The binder covered a mostly helical patch on TusC, a sulfurtransferase complex subunit from Pasteurellaceae, where leucines and aromatic rings lie among charged side chains. All structures and binding effects described here were predicted by computation, and none was measured.

Target sequence: MIKLAFIFRQAPHGSSISREGLDALLAATAFCNEDEIAVFFLEDGVFNLLNQQKPEIILQKDFISTFKLLDLYEIEQRYICRQSCEKYQLNSQDFIISCQKIDRTLLLQKLNQAEKILTF

The starting design was a 71-residue minibinder that laid two helices against this patch: PPGAPQLSAADLRWLRQKLVNAARKVAPRAGPAKKERRMGDLQGLLSDFAPDVSEERYDDVLGEAREILSQ

Co-folded model of the target and the binder:
Amino acid sequence: MIKLAFIFRQAPHGSSISREGLDALLAATAFCNEDEIAVFFLEDGVFNLLNQQKPEIILQKDFISTFKLLDLYEIEQRYICRQSCEKYQLNSQDFIISCQKIDRTLLLQKLNQAEKILTF
Amino acid sequence: PPGAPQLSAADLRWLRQKLVNAARKVAPRAGPAKKERRMGDLQGLLSDFAPDVSEERYDDVLGEAREILSQ
């Protein structure tokens, strides 16, 4: 069951939107059970999960590594769009946490079941 | 290594609070093995996030969360 769905659709670079989304997601655990929260990564949002070994760039602090907090908070409903991964030629070994890779169609079906959706 | 991202004081305070909140959720229900794994997860996360941070700064970020998990 998904009461709250958090969608990450934007890359972390050049804005604070990913930090804001992660902060809101973690804060929601004060009001909602972890097993009722789901996180979705699609489009450019898949870049939030990339390993930090890429060359340094002058942007906001390297926020991507903090998505490991999802493991610590025991948020296990984590989904990543297969088509988005294929578009950018990304594999599971490129990501800092594990997510269930699912087709875009199934991703949209899961979102339809959510009571509330927040997009970042 | 040269060029690694540096964390601001505000970033470290933000991370510290998130680690404390996580420890408080886990500690009342976790057995010794789960607590030990979470302790390792805390250290691994900070190592990945701030590899150049001094040992004293690590304690500033991790200390309270570690204490909560050790109880």
């Amino acid at each position: 069951m998904i009461k709250l769905a958090f969608i990450f659709r934007q890359a972390p670079h050049g804005s604070s939107i990913s930090r804001e989304g992660l902060d809101a997601l973690l804060a929601a655990t004060a009001f909602c059970n972890e097993d009722e929260i789901a996180v979705f990564f699609l489009e450019d949002g898949v870049f939030n999960l990339l390993n930090q070994q890429k060359p340094e760039i002058i942007l906001q602090k390297d926020f991507i590594s903090t998505f490991k907090l999802l493991d610590l908070y025991e948020i296990e409903q984590r989904y990543i769009c297969r088509q988005s991964c294929e578009k950018y030629q990304l594999n599971s070994q490129d990501f800092i946490i594990s997510c269930q890779k699912i087709d875009r169609t199934l991703l949209l079906q899961k979102l339809n079941q959510a009571e509330k959706i927040l997009t970042f | 290594p040269p060029g690694a991202p540096q964390l601001s004081a505000a970033d470290l305070r933000w991370l510290r609070q998130k680690l404390v909140n996580a420890a408080r959720k886990v500690a009342p229900r976790a057995g010794p093995a789960k607590k030990e794994r979470r302790m390792g997860d805390l250290q691994g996360l900070l190592s990945d996030f701030a590899p150049d941070v001094s040992e004293e700064r690590y304690d500033d970020v991790l200390g309270e969360a570690r204490e909560i998990l050790s109880q």

Each variant added one mutation to the working design, meaning the best binder up to that point.

## Variant 1: D11W

Asp11, in the binder's first helix, formed a salt bridge with target Arg19. With tryptophan there, predicted affinity was far lower, and the binder could not be placed reliably. Trading a charge pair for a bulky ring probably removed an anchor.

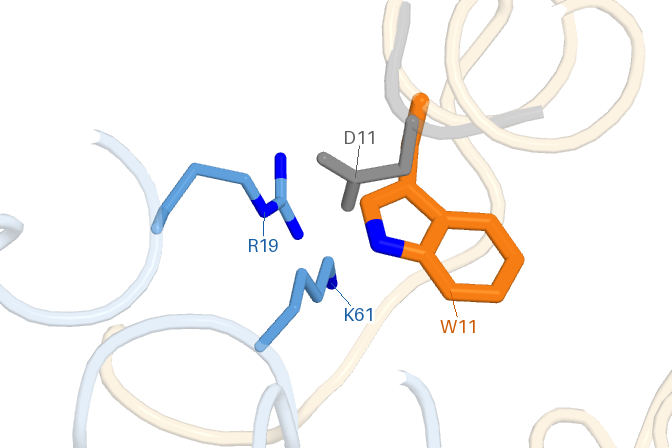
D11W overlaid on the earlier pose near target Arg19 and Lys61, with the old side chain gray, the new one orange and target residues blue. Dashes in these pictures mark polar contacts in a single prediction; the text goes by what most predictions agree on, which may be fewer bonds.

## Variant 2: A22I

Further along that helix, Ala22 rested against target Leu72 and Tyr73. The isoleucine variant scored below the working design and had no dependable pose. A branched side chain may be too large for this spot.

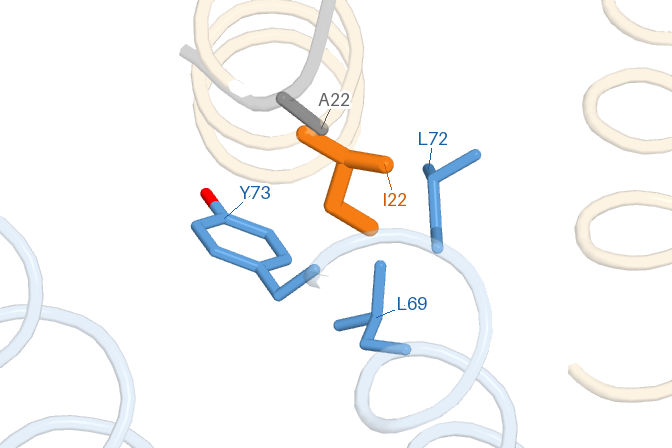
A22I on the earlier pose, with target Leu69, Leu72 and Tyr73.

## Variant 3: L42S

Leu42 reached from the binder's second helix to target Leu72. Serine proved far inferior by the score, leaving the binding geometry uncertain. A small polar group presumably could not replace the hydrophobic contact between two leucines.

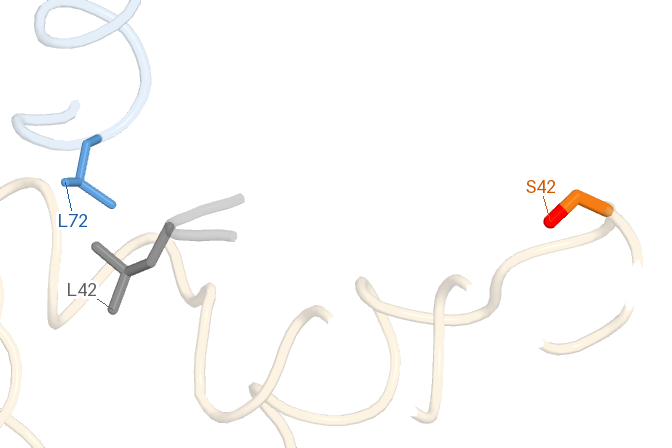
L42S on the earlier pose, beside target Leu72.

## Variant 4: A4E

Ala4, in the binder's opening loop, had no lasting contact with the target. Glutamate left predicted affinity about the same. It found no partner either, which may explain the indifference, although binder Ala22 lost touch with target Leu72.

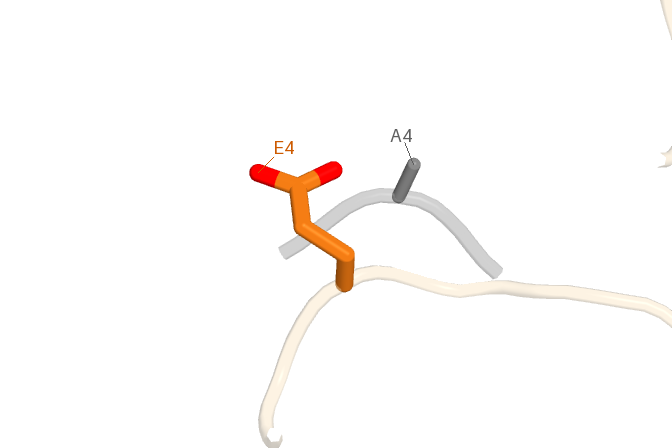
A4E, with no target residue near enough to draw.

## Variant 5: R38L

Arg38, in the second helix, paired with target Glu74. The leucine variant scored about level with the working design. It gave up the salt bridge and only grazed target Leu72, so that bridge seemed dispensable, perhaps because binder Lys34 also paired with Glu74.

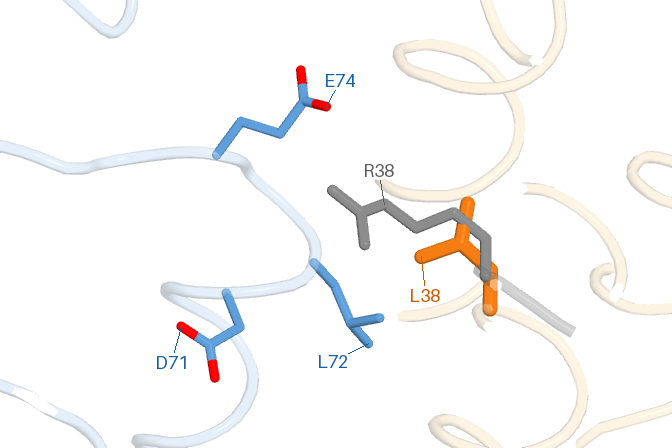
R38L with target Asp71, Leu72 and Glu74.

## Variant 6: K25Y

In the first helix, Lys25 engaged three target residues: Glu34 by a salt bridge, Thr29 by a hydrogen bond to its backbone, and Tyr73 by packing. With tyrosine the modelled interface improved greatly, and this variant became the working design.

Tyr25 lay against target Thr29 and Tyr73 and hydrogen-bonded to Glu34. Its ring likely offered a broader packing surface while its hydroxyl kept a polar link. Elsewhere, the binder's backbone at Asn21 and Ala22 gained hydrogen bonds to target Tyr73, while binder Trp14 and Lys18 shed some contacts.

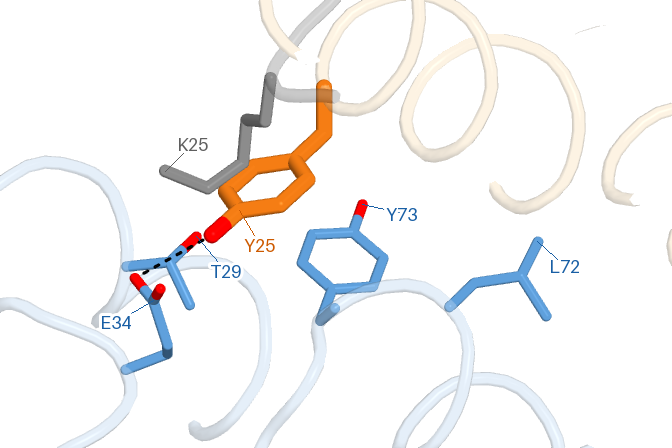
K25Y among target Thr29, Glu34, Leu72 and Tyr73.

## Variant 7: V26S

The binder's next residue, Val26, only brushed target Leu72. Serine made predicted affinity much lower. It held no steady contact, and the binder shifted. Valine may have supported the binder's own helix packing, since so faint a target contact hardly explains the loss.

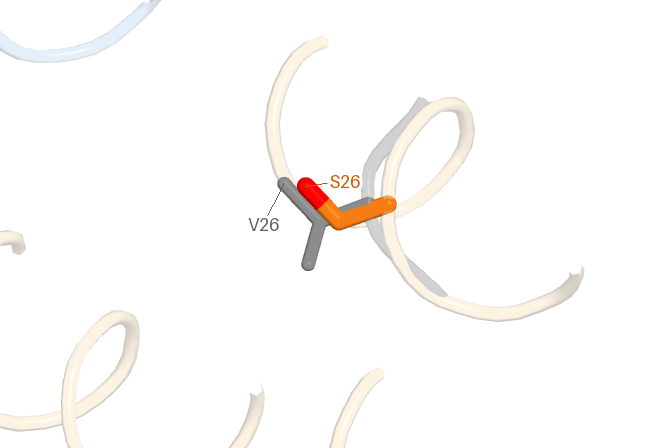
V26S with the old binder overlaid on the new pose and no target residue in drawing range.

## Variant 8: N21D

Asn21, in the first helix, hydrogen-bonded through its backbone to target Tyr73. Aspartate made no real difference to the score. The bond persisted, as might be expected of one that does not use the side chain.

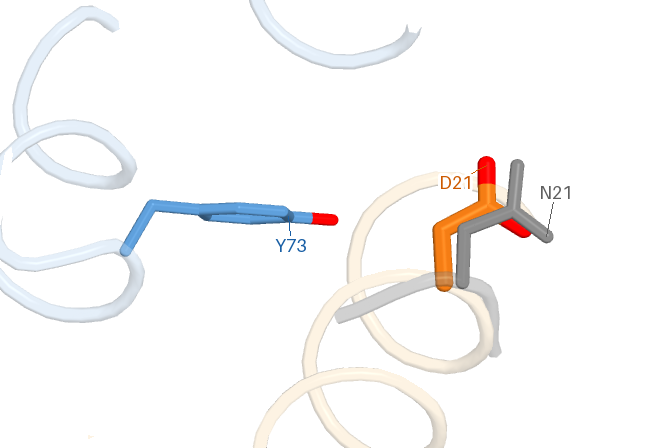
N21D beside target Tyr73.

## Variant 9: F49Y

In the working design, Phe49 of the second helix leaned on target Ile64. The modelled interface deteriorated sharply with tyrosine, and no trustworthy pose emerged. The added hydroxyl may have been crowded, or buried without a partner.

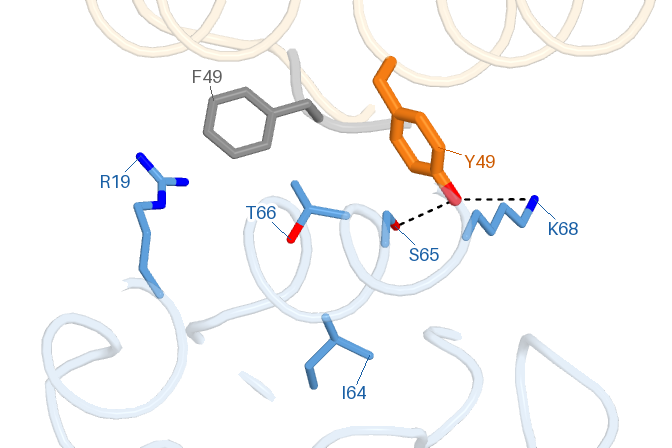
F49Y with target Arg19, Ile64, Ser65, Thr66 and Lys68.

## Variant 10: L45I

One turn earlier in the binder, Leu45 sat against target Lys68 and Leu69. The isoleucine variant scored above the working design and replaced it. Ile45 kept both contacts and added target Thr66, which binder Phe49 now touched too. Branching nearer the backbone apparently suited this surface.

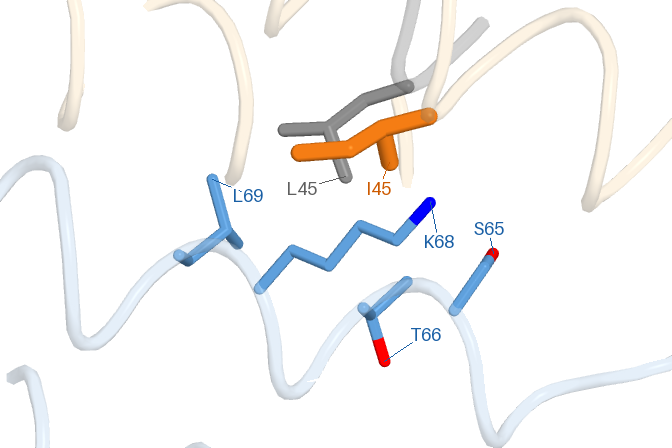
L45I against target Ser65, Thr66, Lys68 and Leu69.

## Variant 11: N21R

Binder Asn21 still made its backbone hydrogen bond to target Tyr73. Arginine was inferior by the score. That bond survived, so the contacts offer no clear cause. Since aspartate was tolerated, length or positive charge may have been the problem.

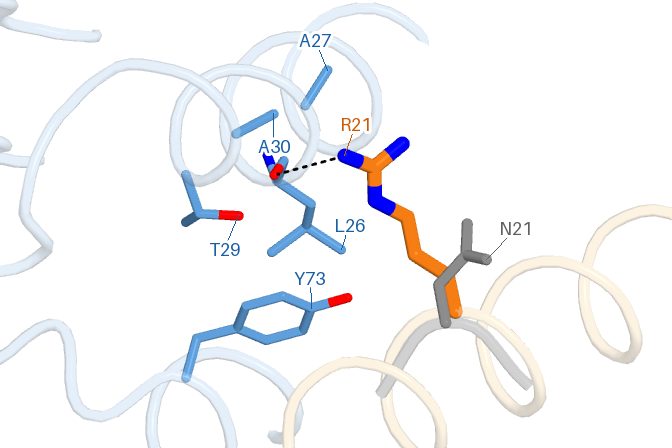
N21R near target Leu26, Ala27, Thr29, Ala30 and Tyr73.

## Variant 12: W14F

Trp14, in the first helix, spread across target Arg19, Asp23, Phe63 and Thr66, and hydrogen-bonded to Asp23. Predicted affinity was lower with phenylalanine. Only the Arg19 contact remained, suggesting that both the larger indole ring and its NH donor were useful.

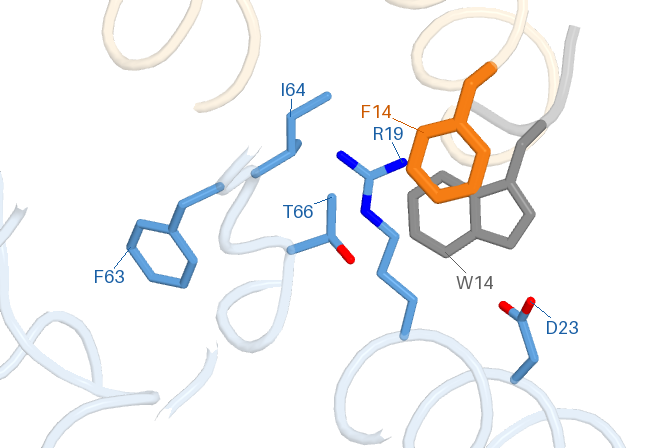
W14F with target Arg19, Asp23, Phe63, Ile64 and Thr66.

## Variant 13: D48V

Asp48, in the second helix, touched target Ser65 and formed a salt bridge with target Lys68. The valine variant scored far below the working design. The binder moved, and Val48 met the target's Gln52 through packing and a backbone hydrogen bond. The lost charge pair had probably helped position this helix.

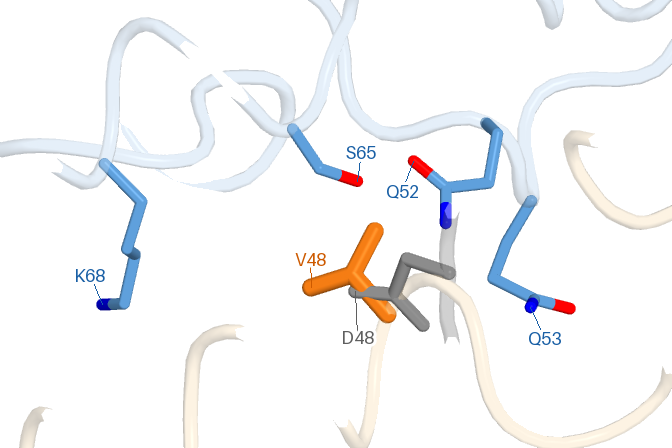
D48V with target Gln52, Gln53, Ser65 and Lys68.

## Variant 14: D52Q

The binder's Asp52, in the loop after the second helix, had no consistent target partner. Glutamine gave higher predicted affinity and was carried forward. It hydrogen-bonded to the backbone of target Gln60. Binder Leu7 also gained contact with target Phe63, while binder Ile45 and Asp48 made new interactions with target Ser65. Longer reach may have helped, as may removing a negative charge near target Asp62.

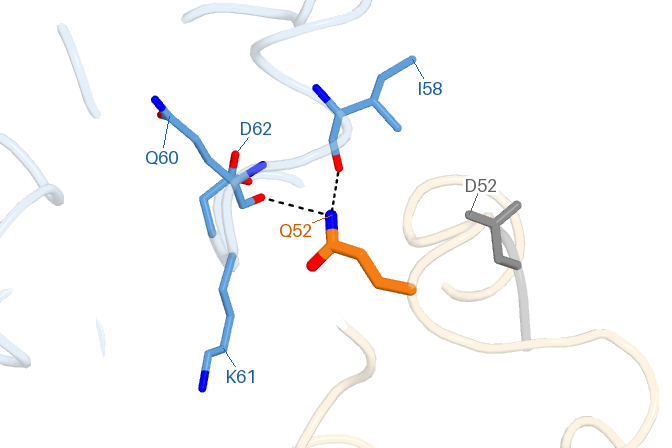
D52Q with the old binder overlaid on the new pose, near target Ile58, Gln60, Lys61 and Asp62.

## Variant 15: K18T

Lys18, in the first helix, formed a salt bridge with target Asp23. With threonine the score hardly moved. Thr18 only skimmed target Asp23 and Leu69, but new contacts from binder Ile45 to target Ser65 and Thr66 may have compensated.

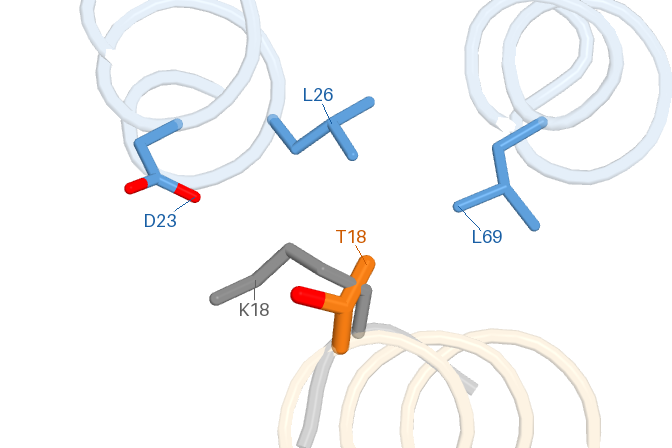
K18T near target Asp23, Leu26 and Leu69.

## Variant 16: D11N

Binder Asp11 now touched target Phe63 besides pairing with Arg19. Predicted affinity was essentially unchanged with asparagine. In a shifted pose, Asn11 hydrogen-bonded to target Arg19 and to the backbone of target Asp62 and Ile64. Unlike tryptophan, a small polar residue could apparently stand in for the charge.

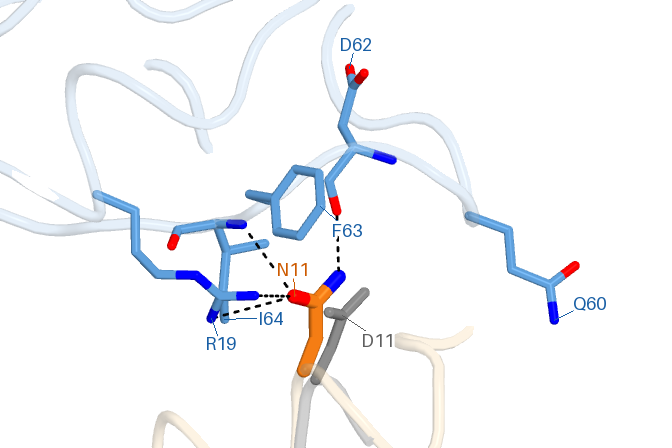
D11N with the old binder overlaid on the new pose, near target Arg19, Gln60, Asp62, Phe63 and Ile64.

## Variant 17: K34T

Lys34, in the second helix, made a salt bridge to target Glu74. The modelled interface deteriorated with threonine. Thr34 had no stable contact, likely being too short and lacking the charge, and binder Ile45 lost its hold on target Ser65.

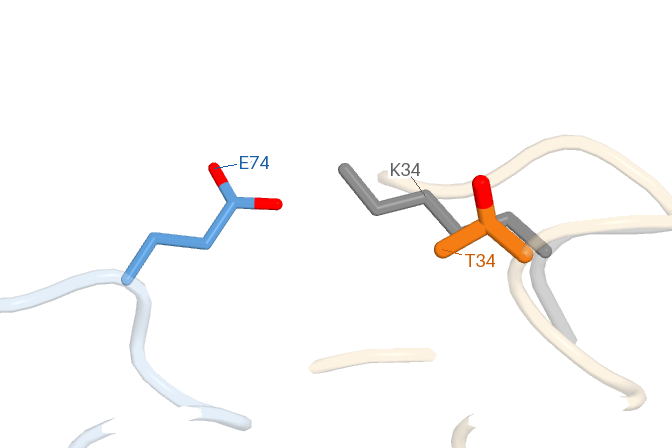
K34T beside target Glu74.

## Variant 18: Q52R

The binder's loop residue Gln52 bonded to the backbone of target Gln60. The arginine variant scored on a par with the working design and was not kept. It bonded to the backbone of target Asp62 instead, suggesting that either long hydrogen-bond donor could serve.

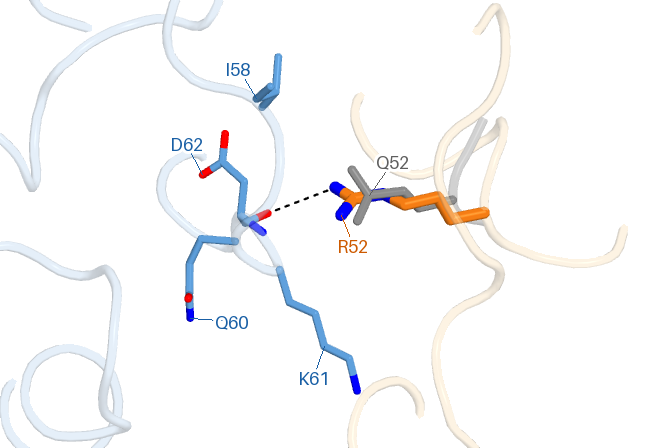
Q52R near target Ile58, Gln60, Lys61 and Asp62.

## What this target wants

The best design combined K25Y/L45I/D52Q. It scored far above the start and had a confidently modelled interface.

Final sequence: PPGAPQLSAADLRWLRQKLVNAARYVAPRAGPAKKERRMGDLQGILSDFAPQVSEERYDDVLGEAREILSQ

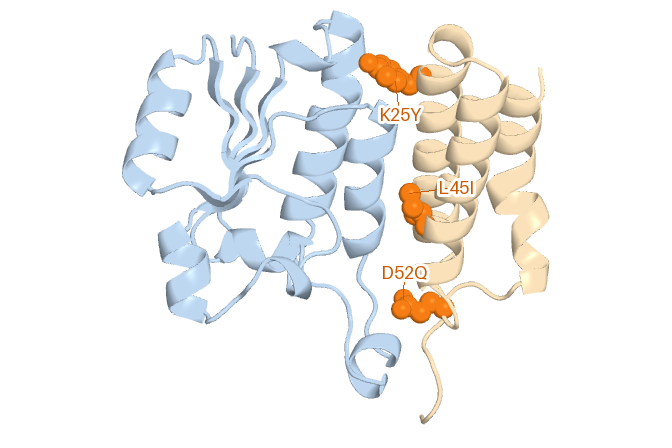
The final complex, with the target pale blue, the binder pale orange and side chains that differ from the start as orange spheres.

On the binder's first helix, the predictions favor aromatics that both pack and hydrogen-bond: Trp14 by target Arg19 and Asp23, and Tyr25 by target Thr29, Glu34 and Tyr73. They also favor a small polar residue at 11, compact Ala22 and nonpolar Val26.

On the second helix, they favor a hydrophobic row of Leu42, Ile45 and Phe49 along the target stretch from Phe63 to Leu72, flanked by salt bridges from binder Lys34 to target Glu74 and binder Asp48 to target Lys68. A long donor at binder position 52 can reach the backbone of the target's loop.

Binder positions 4, 18 and 38 each tolerated the one replacement tried, so not every salt bridge counted equally. The predictions argue against bulk at 11 or 22, a smaller ring at 14, arginine at 21, serine at 26 or 42, a hydroxyl on the ring at 49, and short uncharged replacements at 34 or 48.